Designing a minibinder for a DUF488 domain-containing protein

This site on a DUF488 domain-containing protein is built largely from loops, where basic and acidic side chains mix with exposed backbone and a few nonpolar groups. A binder must repay the cost of stripping water from whichever polar groups it covers. The candidate is a helical minibinder of 76 residues. All structures and outcomes here are computed, and none is confirmed by experiment.

Target sequence: MDIRLKRAYDHAARSDGPRILVDRIWPRGVAKEDADIAHWLKGLAPSSELRKWFGHDPDRWPGFRDRYFKELKSDGAAEDLDLFRQILKEHKRVTLVFAAKDTDHNNAVALRDFALSDQL

Starting binder: SLWEARRYLQAEFAEGARRYREEGLTPREIQPELVEGGEGLLEYQRNRGQLTPEWLEAHEEVLAEVLRALEEEARQ

This is the structural model for those sequences.
């Protein structure tokens, strides 16, 4: 399974496969027709409380991943996680789309890690 | 024009602030989100060849106005 990551502000490409937005808020100023988002899975976004606690602080990255994985296993994420599993079964490649500036420490990176682990 | 850029950005930042309020953020919590979201908007415009000096100037002015309003609200 090929899971790619791309910032919402970069150009969409056909080679992205289905583009899945995994943020709670639609990226500022990005036109819907330009984004080419196949699925907006808001239930996979980290909670507001976890996002505020993380504050994009790289020192908190391991704690963020651990807490986020627990949120993904919770009832609140279950419906969108089931849909995500189905999308991954139907496609050879998908692209997780995210707005965060830090391309190494964000929710899309953590979701890919989760999906490639035995926990999906 | 500078006026057109200001009008667009005023609406865009207002909409962004509104959505953060719906998610339960306080005025002080919204401020850094608008800054980061604004940076994304500039990147989006740059990638499409739409980032002119007028747009950048309008962006800085409108963002400063909105941040001031949010800080005043937070002090109430």
């Amino acid at each position: 399974m090929d899971i790619r990551l791309k910032r919402a502000y970069d150009h969409a490409a056909r080679s992205d496969g289905p583009r899945i937005l995994v943020d709670r808020i639609w990226p500022r100023g990005v036109a819907k027709e330009d984004a080419d988002i196949a699925h907006w899975l808001k239930g996979l976004a980290p909670s507001s409380e976890l996002r505020k606690w993380f504050g994009h602080d790289p020192d908190r990255w391991p704690g963020f991943r651990d807490r986020y994985f627990k949120e993904l296993k919770s009832d609140g994420a279950a419906e969108d996680l089931d849909l995500f599993r189905q999308i991954l079964k139907e496609h050879k490649r998908v692209t997780l789309v995210f707005a965060a500036k830090d391309t190494d420490h964000n929710n899309a990176v953590a979701l890919r890690d989760f999906a490639l682990s035995d926990q999906l | 024009s500078l006026w057109e850029a200001r009008r667009y950005l005023q609406a865009e930042f207002a909409e962004g602030a509104r959505r953060y309020r719906e998610e339960g953020l306080t005025p002080r919590e919204i401020q850094p989100e608008l800054v980061e979201g604004g940076e994304g908007l500039l990147e989006y415009q740059r990638n499409r060849g739409q980032l002119t000096p007028e747009w950048l100037e309008a962006h800085e002015e409108v963002l400063a106005e909105v941040l001031r309003a949010l800080e005043e609200e937070a002090r109430q």

Every change is made in the binder. Each mutant is built from and compared with the reference, the best design so far.

1. Problem: Binder Trp55, in helix 3, has no steady contact with the target. Suppose W55F is introduced. What happens to binding? Solution: It is predicted to improve, and this mutant becomes the reference. Phe55 has no steady target contact either, and binder Arg48 loses a hydrogen bond to the backbone of target Tyr9. The contacts do not explain the gain, which may arise from packing within the binder.

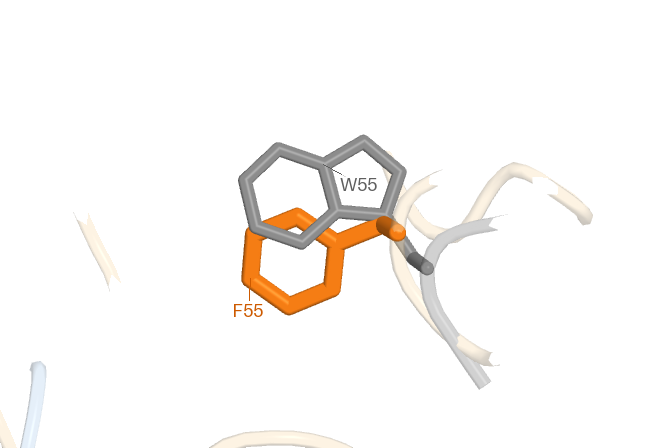
W55F, with the old side chain gray and the new one orange; target residues, blue in close-ups, are too distant to appear here. Here and below, any dashes link polar atoms that lie close in one sampled model; the text goes by what most predictions agree on, which may be fewer bonds.

2. Problem: Binder Glu12, in helix 1, forms a salt bridge with target Arg28 and a hydrogen bond to the backbone of target Gly29. Would E12Y bind better or worse than the reference? Solution: Far worse, by prediction, so the reference stands. The mutant cannot be placed on the target with confidence. Losing the charge that pairs with Arg28 is a likely cause.

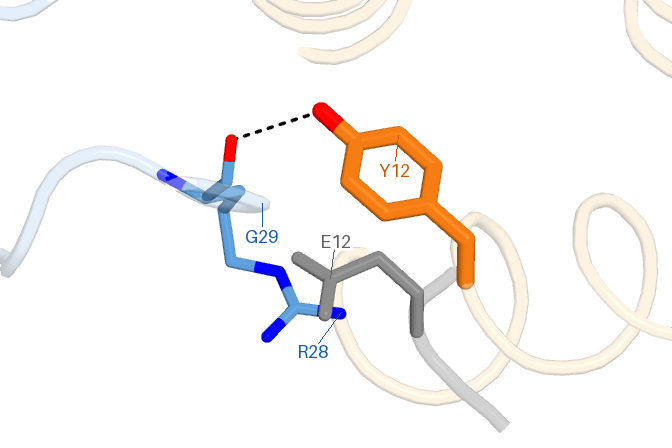
E12Y beside target Arg28 and Gly29.

3. Problem: Binder Glu23, in helix 1, lies against target Arg24 and Ile25, with a salt bridge to Arg24 and a hydrogen bond to target Ser48. Binder Asn47, in helix 2, hydrogen-bonds to the backbone of target Tyr9 and, through its own backbone, to target His11. What is the expected effect of E23M/N47Q? Solution: It is expected to diminish binding greatly, and neither change is kept. Met23 retains the packing but has no charge, Gln47 bonds to target Asp10 instead, and binder Glu43 loses its salt bridge with target Arg7. Either change could be responsible.

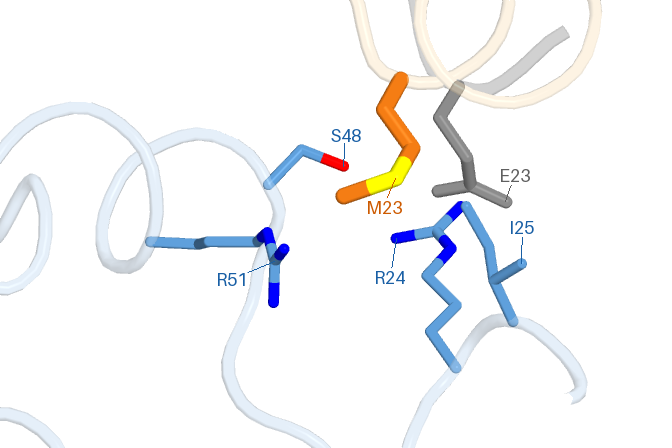
E23M with target Arg24, Ile25, Ser48 and Arg51.

4. Problem: Binder Asn47 bonds to target Tyr9 and His11, while binder Phe55 has no steady target partner. Would swapping in N47D/F55M be an upgrade? Solution: No, it is a large predicted downgrade, and the reference stays. Asp47 only grazes His11, Met55 remains out of steady contact, and binder Glu43 comes away from Tyr9. The lost hydrogen bonds are a plausible cause, though this mutant does not separate the two changes.

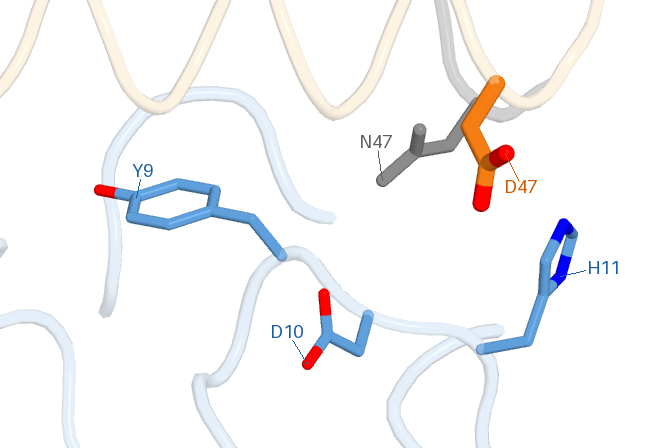
N47D with target Tyr9, Asp10 and His11.

5. Problem: Binder Glu12 pairs with target Arg28 and bonds to the backbone of target Gly29. Does E12R retain less affinity than the reference? Solution: Yes, it is predicted to retain far less, so Glu12 stays. Arg12 rests against Arg28, but the salt bridge and hydrogen bond are gone. Repulsion between like charges probably replaces the former attraction.

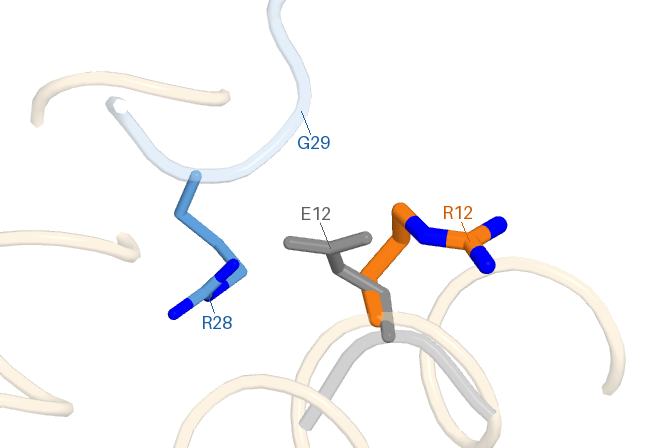
E12R with target Arg28 and Gly29.

6. Problem: Binder Asn47 hydrogen-bonds to the target loop at Tyr9 and His11. If N47L is made, does the binder lose grip? Solution: Yes, its modelled grip loosens sharply, and the change is dropped. No reliable bound arrangement emerges. Leucine is close to asparagine in size, which suggests that the polar amide is what matters here.

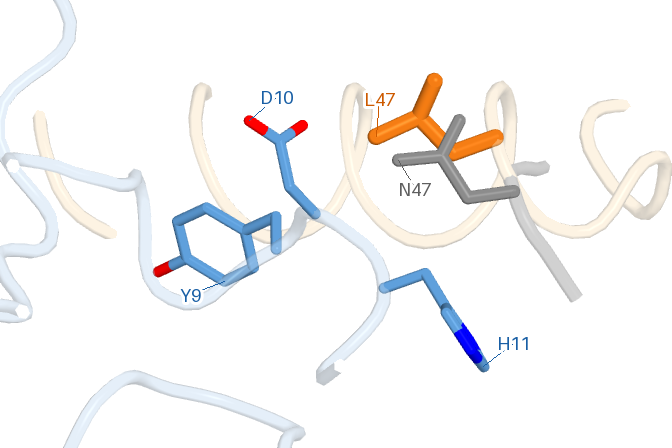
N47L with target Tyr9, Asp10 and His11.

7. Problem: Binder Gly16, in helix 1, just brushes target Arg28. Suppose G16E is introduced. What happens to binding? Solution: It is predicted to weaken, so glycine stays. Glu16 packs against Arg28 and forms a salt bridge with it, but binder Glu23 loses its packing on target Ile25. Making room for a side chain may cost more than the new charge pair returns.

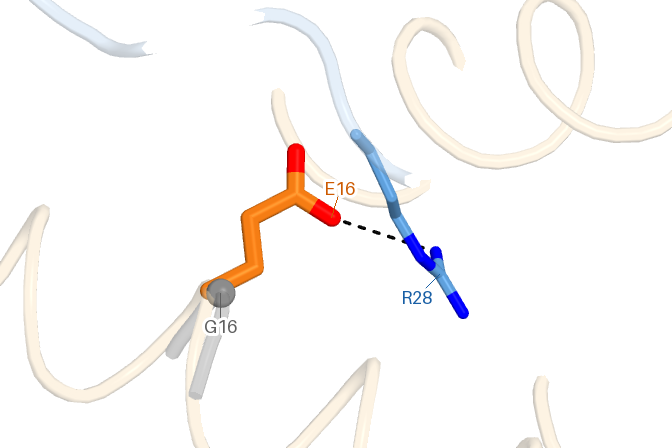
G16E beside target Arg28.

8. Problem: In helix 2, binder Glu33 and Arg48 form salt bridges with target Arg51 and Asp34, respectively. Would E33Y/R48N bind better or worse than the reference? Solution: The prediction is far worse, and both changes are discarded. The mutant's placement is too uncertain for contacts to be read. Removing the charge pairs probably hurts, but the share of each is unknown.

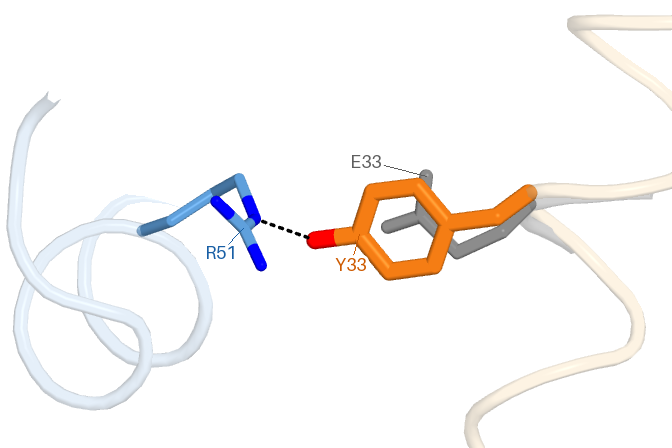
E33Y beside target Arg51.

9. Problem: Binder Arg19, in helix 1, leans on target Ile25, and binder Glu36, in helix 2, hydrogen-bonds to the backbone of target Lys101. What effect is expected from R19Q/E36Q? Solution: It is expected to enhance binding, and both changes enter the reference. Gln19 still meets Ile25, while Gln36 bonds to target His56. The backbone of binder Glu12 gains a hydrogen bond to target Arg28, and binder Arg48 regains its bond to target Tyr9. The neutral amides may let their neighbors settle better, though neither can be credited alone.

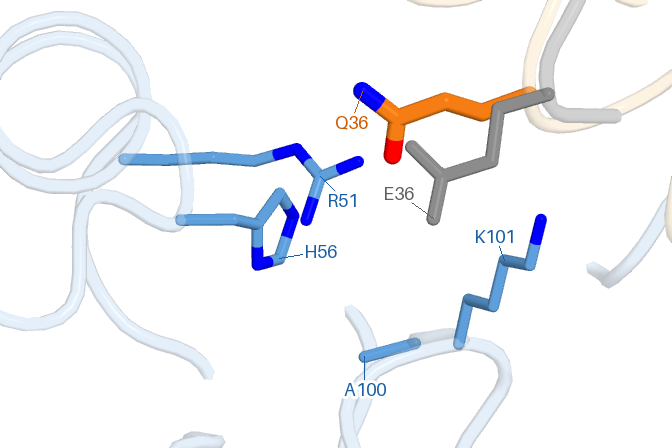
E36Q with target Arg51, His56, Ala100 and Lys101.

10. Problem: Binder Gly40, in helix 2, makes glancing contact with target Tyr9. Would swapping in G40F be an upgrade? Solution: No, it is a predicted downgrade and is not kept. Phe40 packs against target Tyr9, Ala99, Ala100 and Lys101, but Tyr9 loses its packing with binder Glu43 and its hydrogen bond with binder Asn47. The ring appears to displace interactions worth more than those it adds.

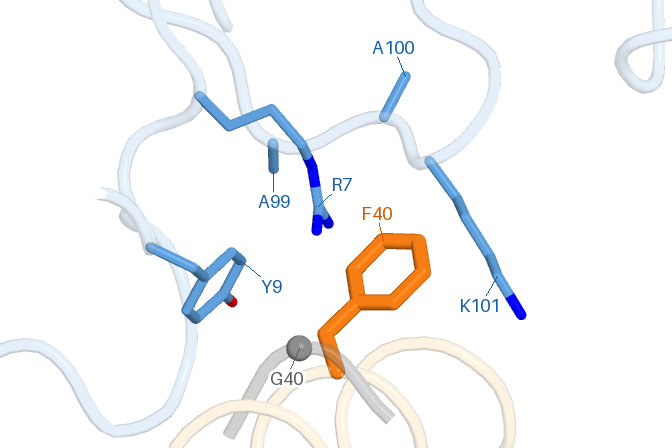
G40F with target Arg7, Tyr9, Ala99, Ala100 and Lys101.

11. Problem: Binder Asn47 and Arg48 both bond to the backbone of target Tyr9 and contact target His11. Does N47F/R48W retain less affinity than the reference? Solution: Yes, its computed affinity is far lower, and the reference stands. No dependable complex is found. The bulky rings probably suit this loop poorly, although their separate effects are unknown.

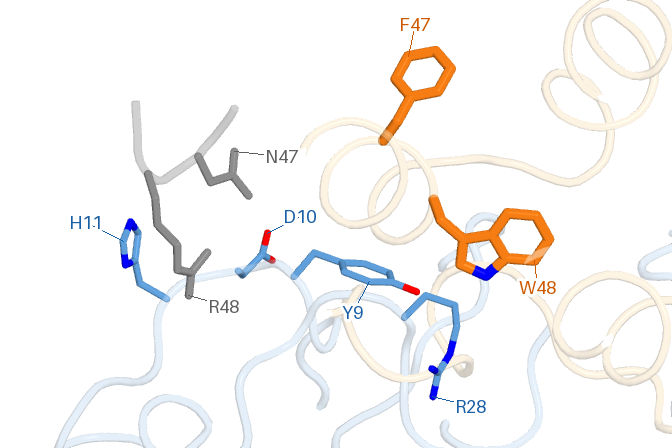
N47F/R48W laid onto the reference's pose, with target Tyr9, Asp10, His11 and Arg28.

12. Problem: Binder Gln19 rests on target Ile25. If Q19N is made, does the binder lose grip? Solution: No, its predicted grip stays about the same, and Gln19 is retained. Asn19 still reaches Ile25, and binder Tyr44 gains a hydrogen bond to the backbone of target Ala31. Either length of amide seems adequate here.

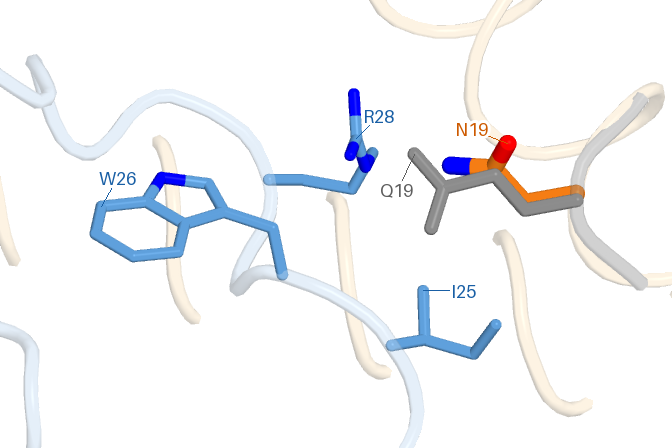
Q19N with target Ile25, Trp26 and Arg28.

13. Problem: Binder Tyr8, in helix 1, lightly touches target Gly29. Suppose Y8E is introduced. What happens to binding? Solution: It is expected to weaken, so Tyr8 stays. Glu8 has no steady target contact. Binder Glu12 now packs against Gly29, while binder Arg48 loses its hold on target Tyr9 and His11. Tyrosine may act indirectly, by positioning other binder side chains.

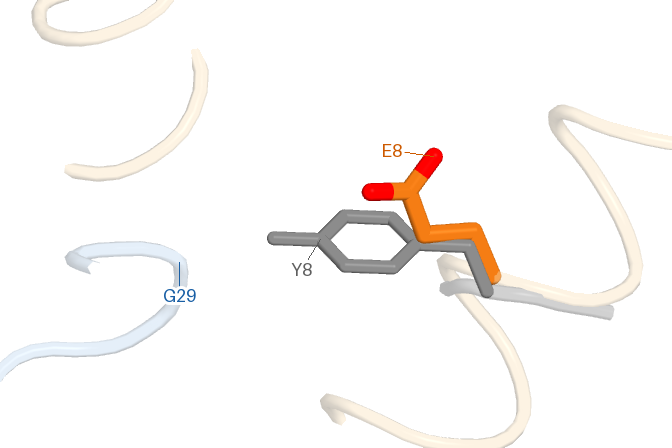
Y8E with target Gly29.

14. Problem: Binder Leu25, in the loop between helices 1 and 2, scarcely reaches target Ser48 and Lys52. Would L25Y bind better or worse than the reference? Solution: Better, by prediction, and it becomes the reference. Tyr25 packs against both residues. Its longer, flat side chain probably spans a gap to this target helix and offers a surface for the lysine's hydrocarbon stem.

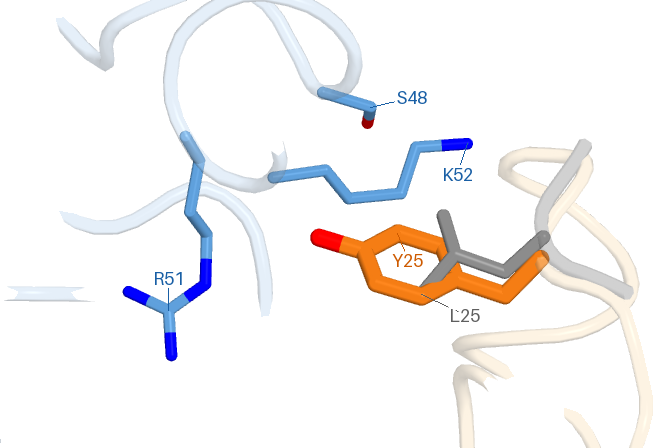
L25Y with target Ser48, Arg51 and Lys52.

15. Problem: Binder Tyr20, in helix 1, sits against target Ile25, and binder Asn47 bonds to target Tyr9 and His11. What is the expected effect of Y20M/N47L? Solution: It is expected to diminish binding greatly, and neither change is kept. The binder docks differently, with Met20 on target Arg28 and Leu47 skimming target Ile37, Ala38 and His39. N47L alone is very damaging in mutant 6, so it could account for this result, leaving the effect of Y20M unknown.

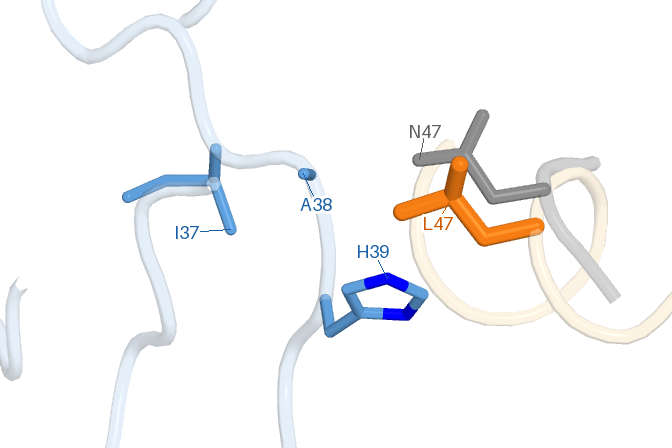
N47L with target Ile37, Ala38 and His39, the reference laid onto the mutant's pose.

16. Problem: Binder Asn47 keeps its bonds to target Tyr9 and His11 in the reference. Would swapping in N47D alone be an upgrade? Solution: No, it is a steep predicted downgrade, and Asn47 stays. The binder shifts, Asp47 has no steady target contact, and binder Glu43 leaves Tyr9. Aspartate has asparagine's shape but lacks its side-chain hydrogen-bond donor, which likely matters here. Nearby target Asp10 may also repel it.

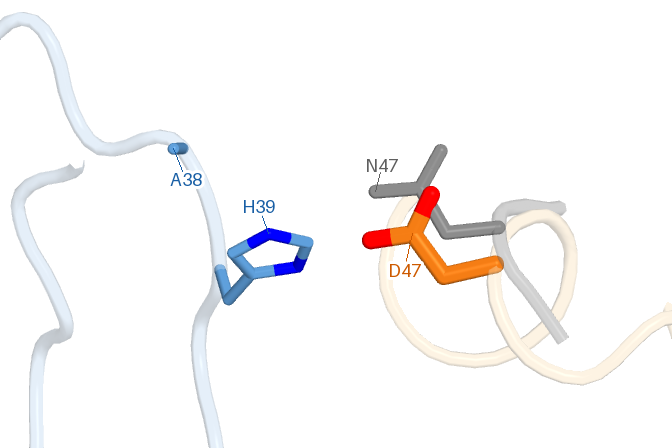
N47D with target Ala38 and His39, the reference laid onto the mutant's pose.

17. Problem: Binder Gly16 makes only slight contact with target Arg28. Does G16D retain less affinity than the reference? Solution: Yes, it is predicted to retain far less and is set aside. Asp16 and binder Glu15 now pack against Arg28, which loses its hydrogen bond with the backbone of binder Glu12 and its packing with binder Leu41. Binder Gln19 also loses a bond to the backbone of target Trp26. As with G16E, an added acidic side chain seems to disturb the fit around it.

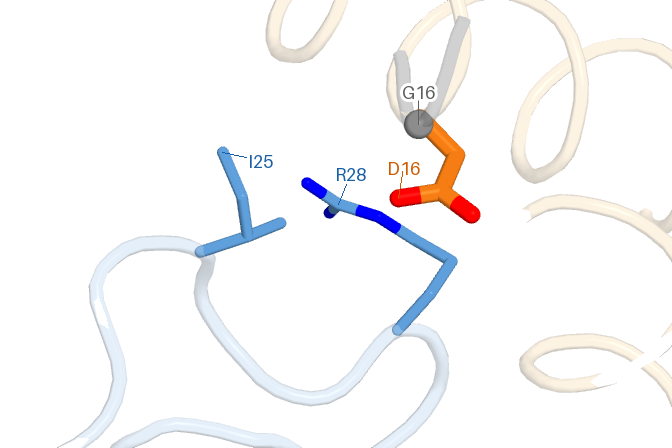
G16D with target Ile25 and Arg28.

18. Problem: Binder Tyr8 grazes target Gly29. If Y8F is made, does the binder lose grip? Solution: Yes, its modelled grip loosens, so tyrosine stays. Phe8 still grazes Gly29, but as with Y8E, binder Glu12 packs against Gly29 and binder Arg48 lets go of target Tyr9 and His11. Both changes remove the phenolic hydroxyl, suggesting that it helps organize this region.

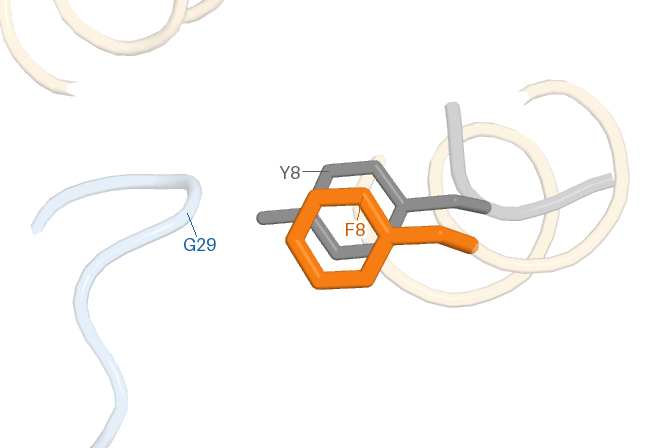
Y8F with target Gly29.

19. Problem: Binder Gln36 only brushes target His56 in the current reference. Suppose Q36L is introduced. What happens to binding? Solution: It is predicted to weaken greatly, and Gln36 stays. Leu36 makes faint contact with target Arg28, and binder Tyr8 gains a hydrogen bond to the backbone of target Gly29. The position may need a polar side chain, but these contacts do not explain so large a loss.

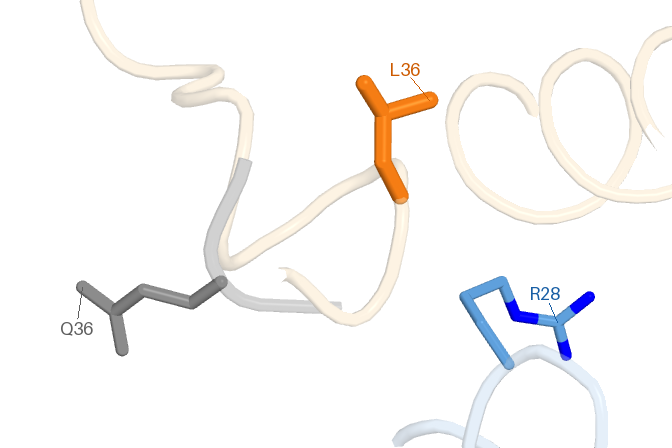
Q36L with target Arg28, the reference laid onto the mutant's pose.

The best design overall is mutant 14, which carries R19Q/L25Y/E36Q/W55F. It is predicted to bind far better than the starting binder, and its interface is modelled with confidence.

Final binder: SLWEARRYLQAEFAEGARQYREEGYTPREIQPELVQGGEGLLEYQRNRGQLTPEFLEAHEEVLAEVLRALEEEARQ

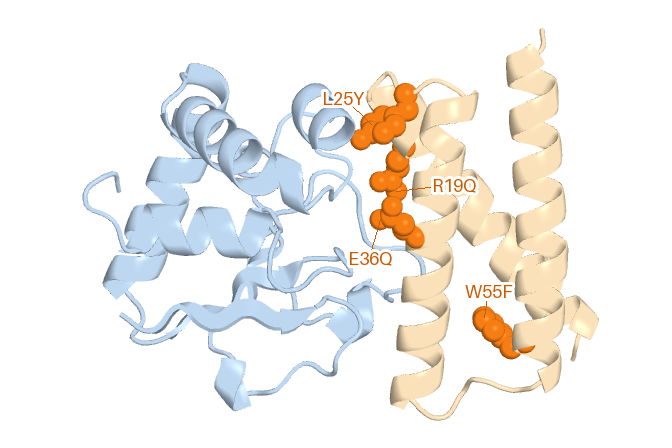
The final complex, with the target pale blue, the binder pale orange and the side chains that differ from the start as orange spheres.

The predictions favor a binder that meets this target's basic residues with acids. Binder Glu12, Glu23, Glu29, Glu33 and Glu43 pair with target Arg28, Arg24, Lys52, Arg51 and Arg7, respectively. Only Glu12 is tested alone, and it tolerates neither tyrosine nor arginine. At the target loop bearing Tyr9 and His11, the predictions favor the short, neutral amide of binder Asn47, with Arg48 hydrogen-bonding beside it.

Packing completes the modelled interface. Binder Gln19 and Tyr20 cover target Ile25, binder Leu41 meets target Arg28 and Gly29, and binder Tyr44 lies across target Tyr9, Gly29 and Val30. Within the binder, the predictions prefer tyrosine at positions 8 and 25, phenylalanine at 55, either amide at 19, and glutamine over leucine at 36. They disfavor acidic or hydrophobic replacements for binder Asn47, acids in place of Gly16 and a bulky ring in place of Gly40, even where the new side chain adds contacts of its own.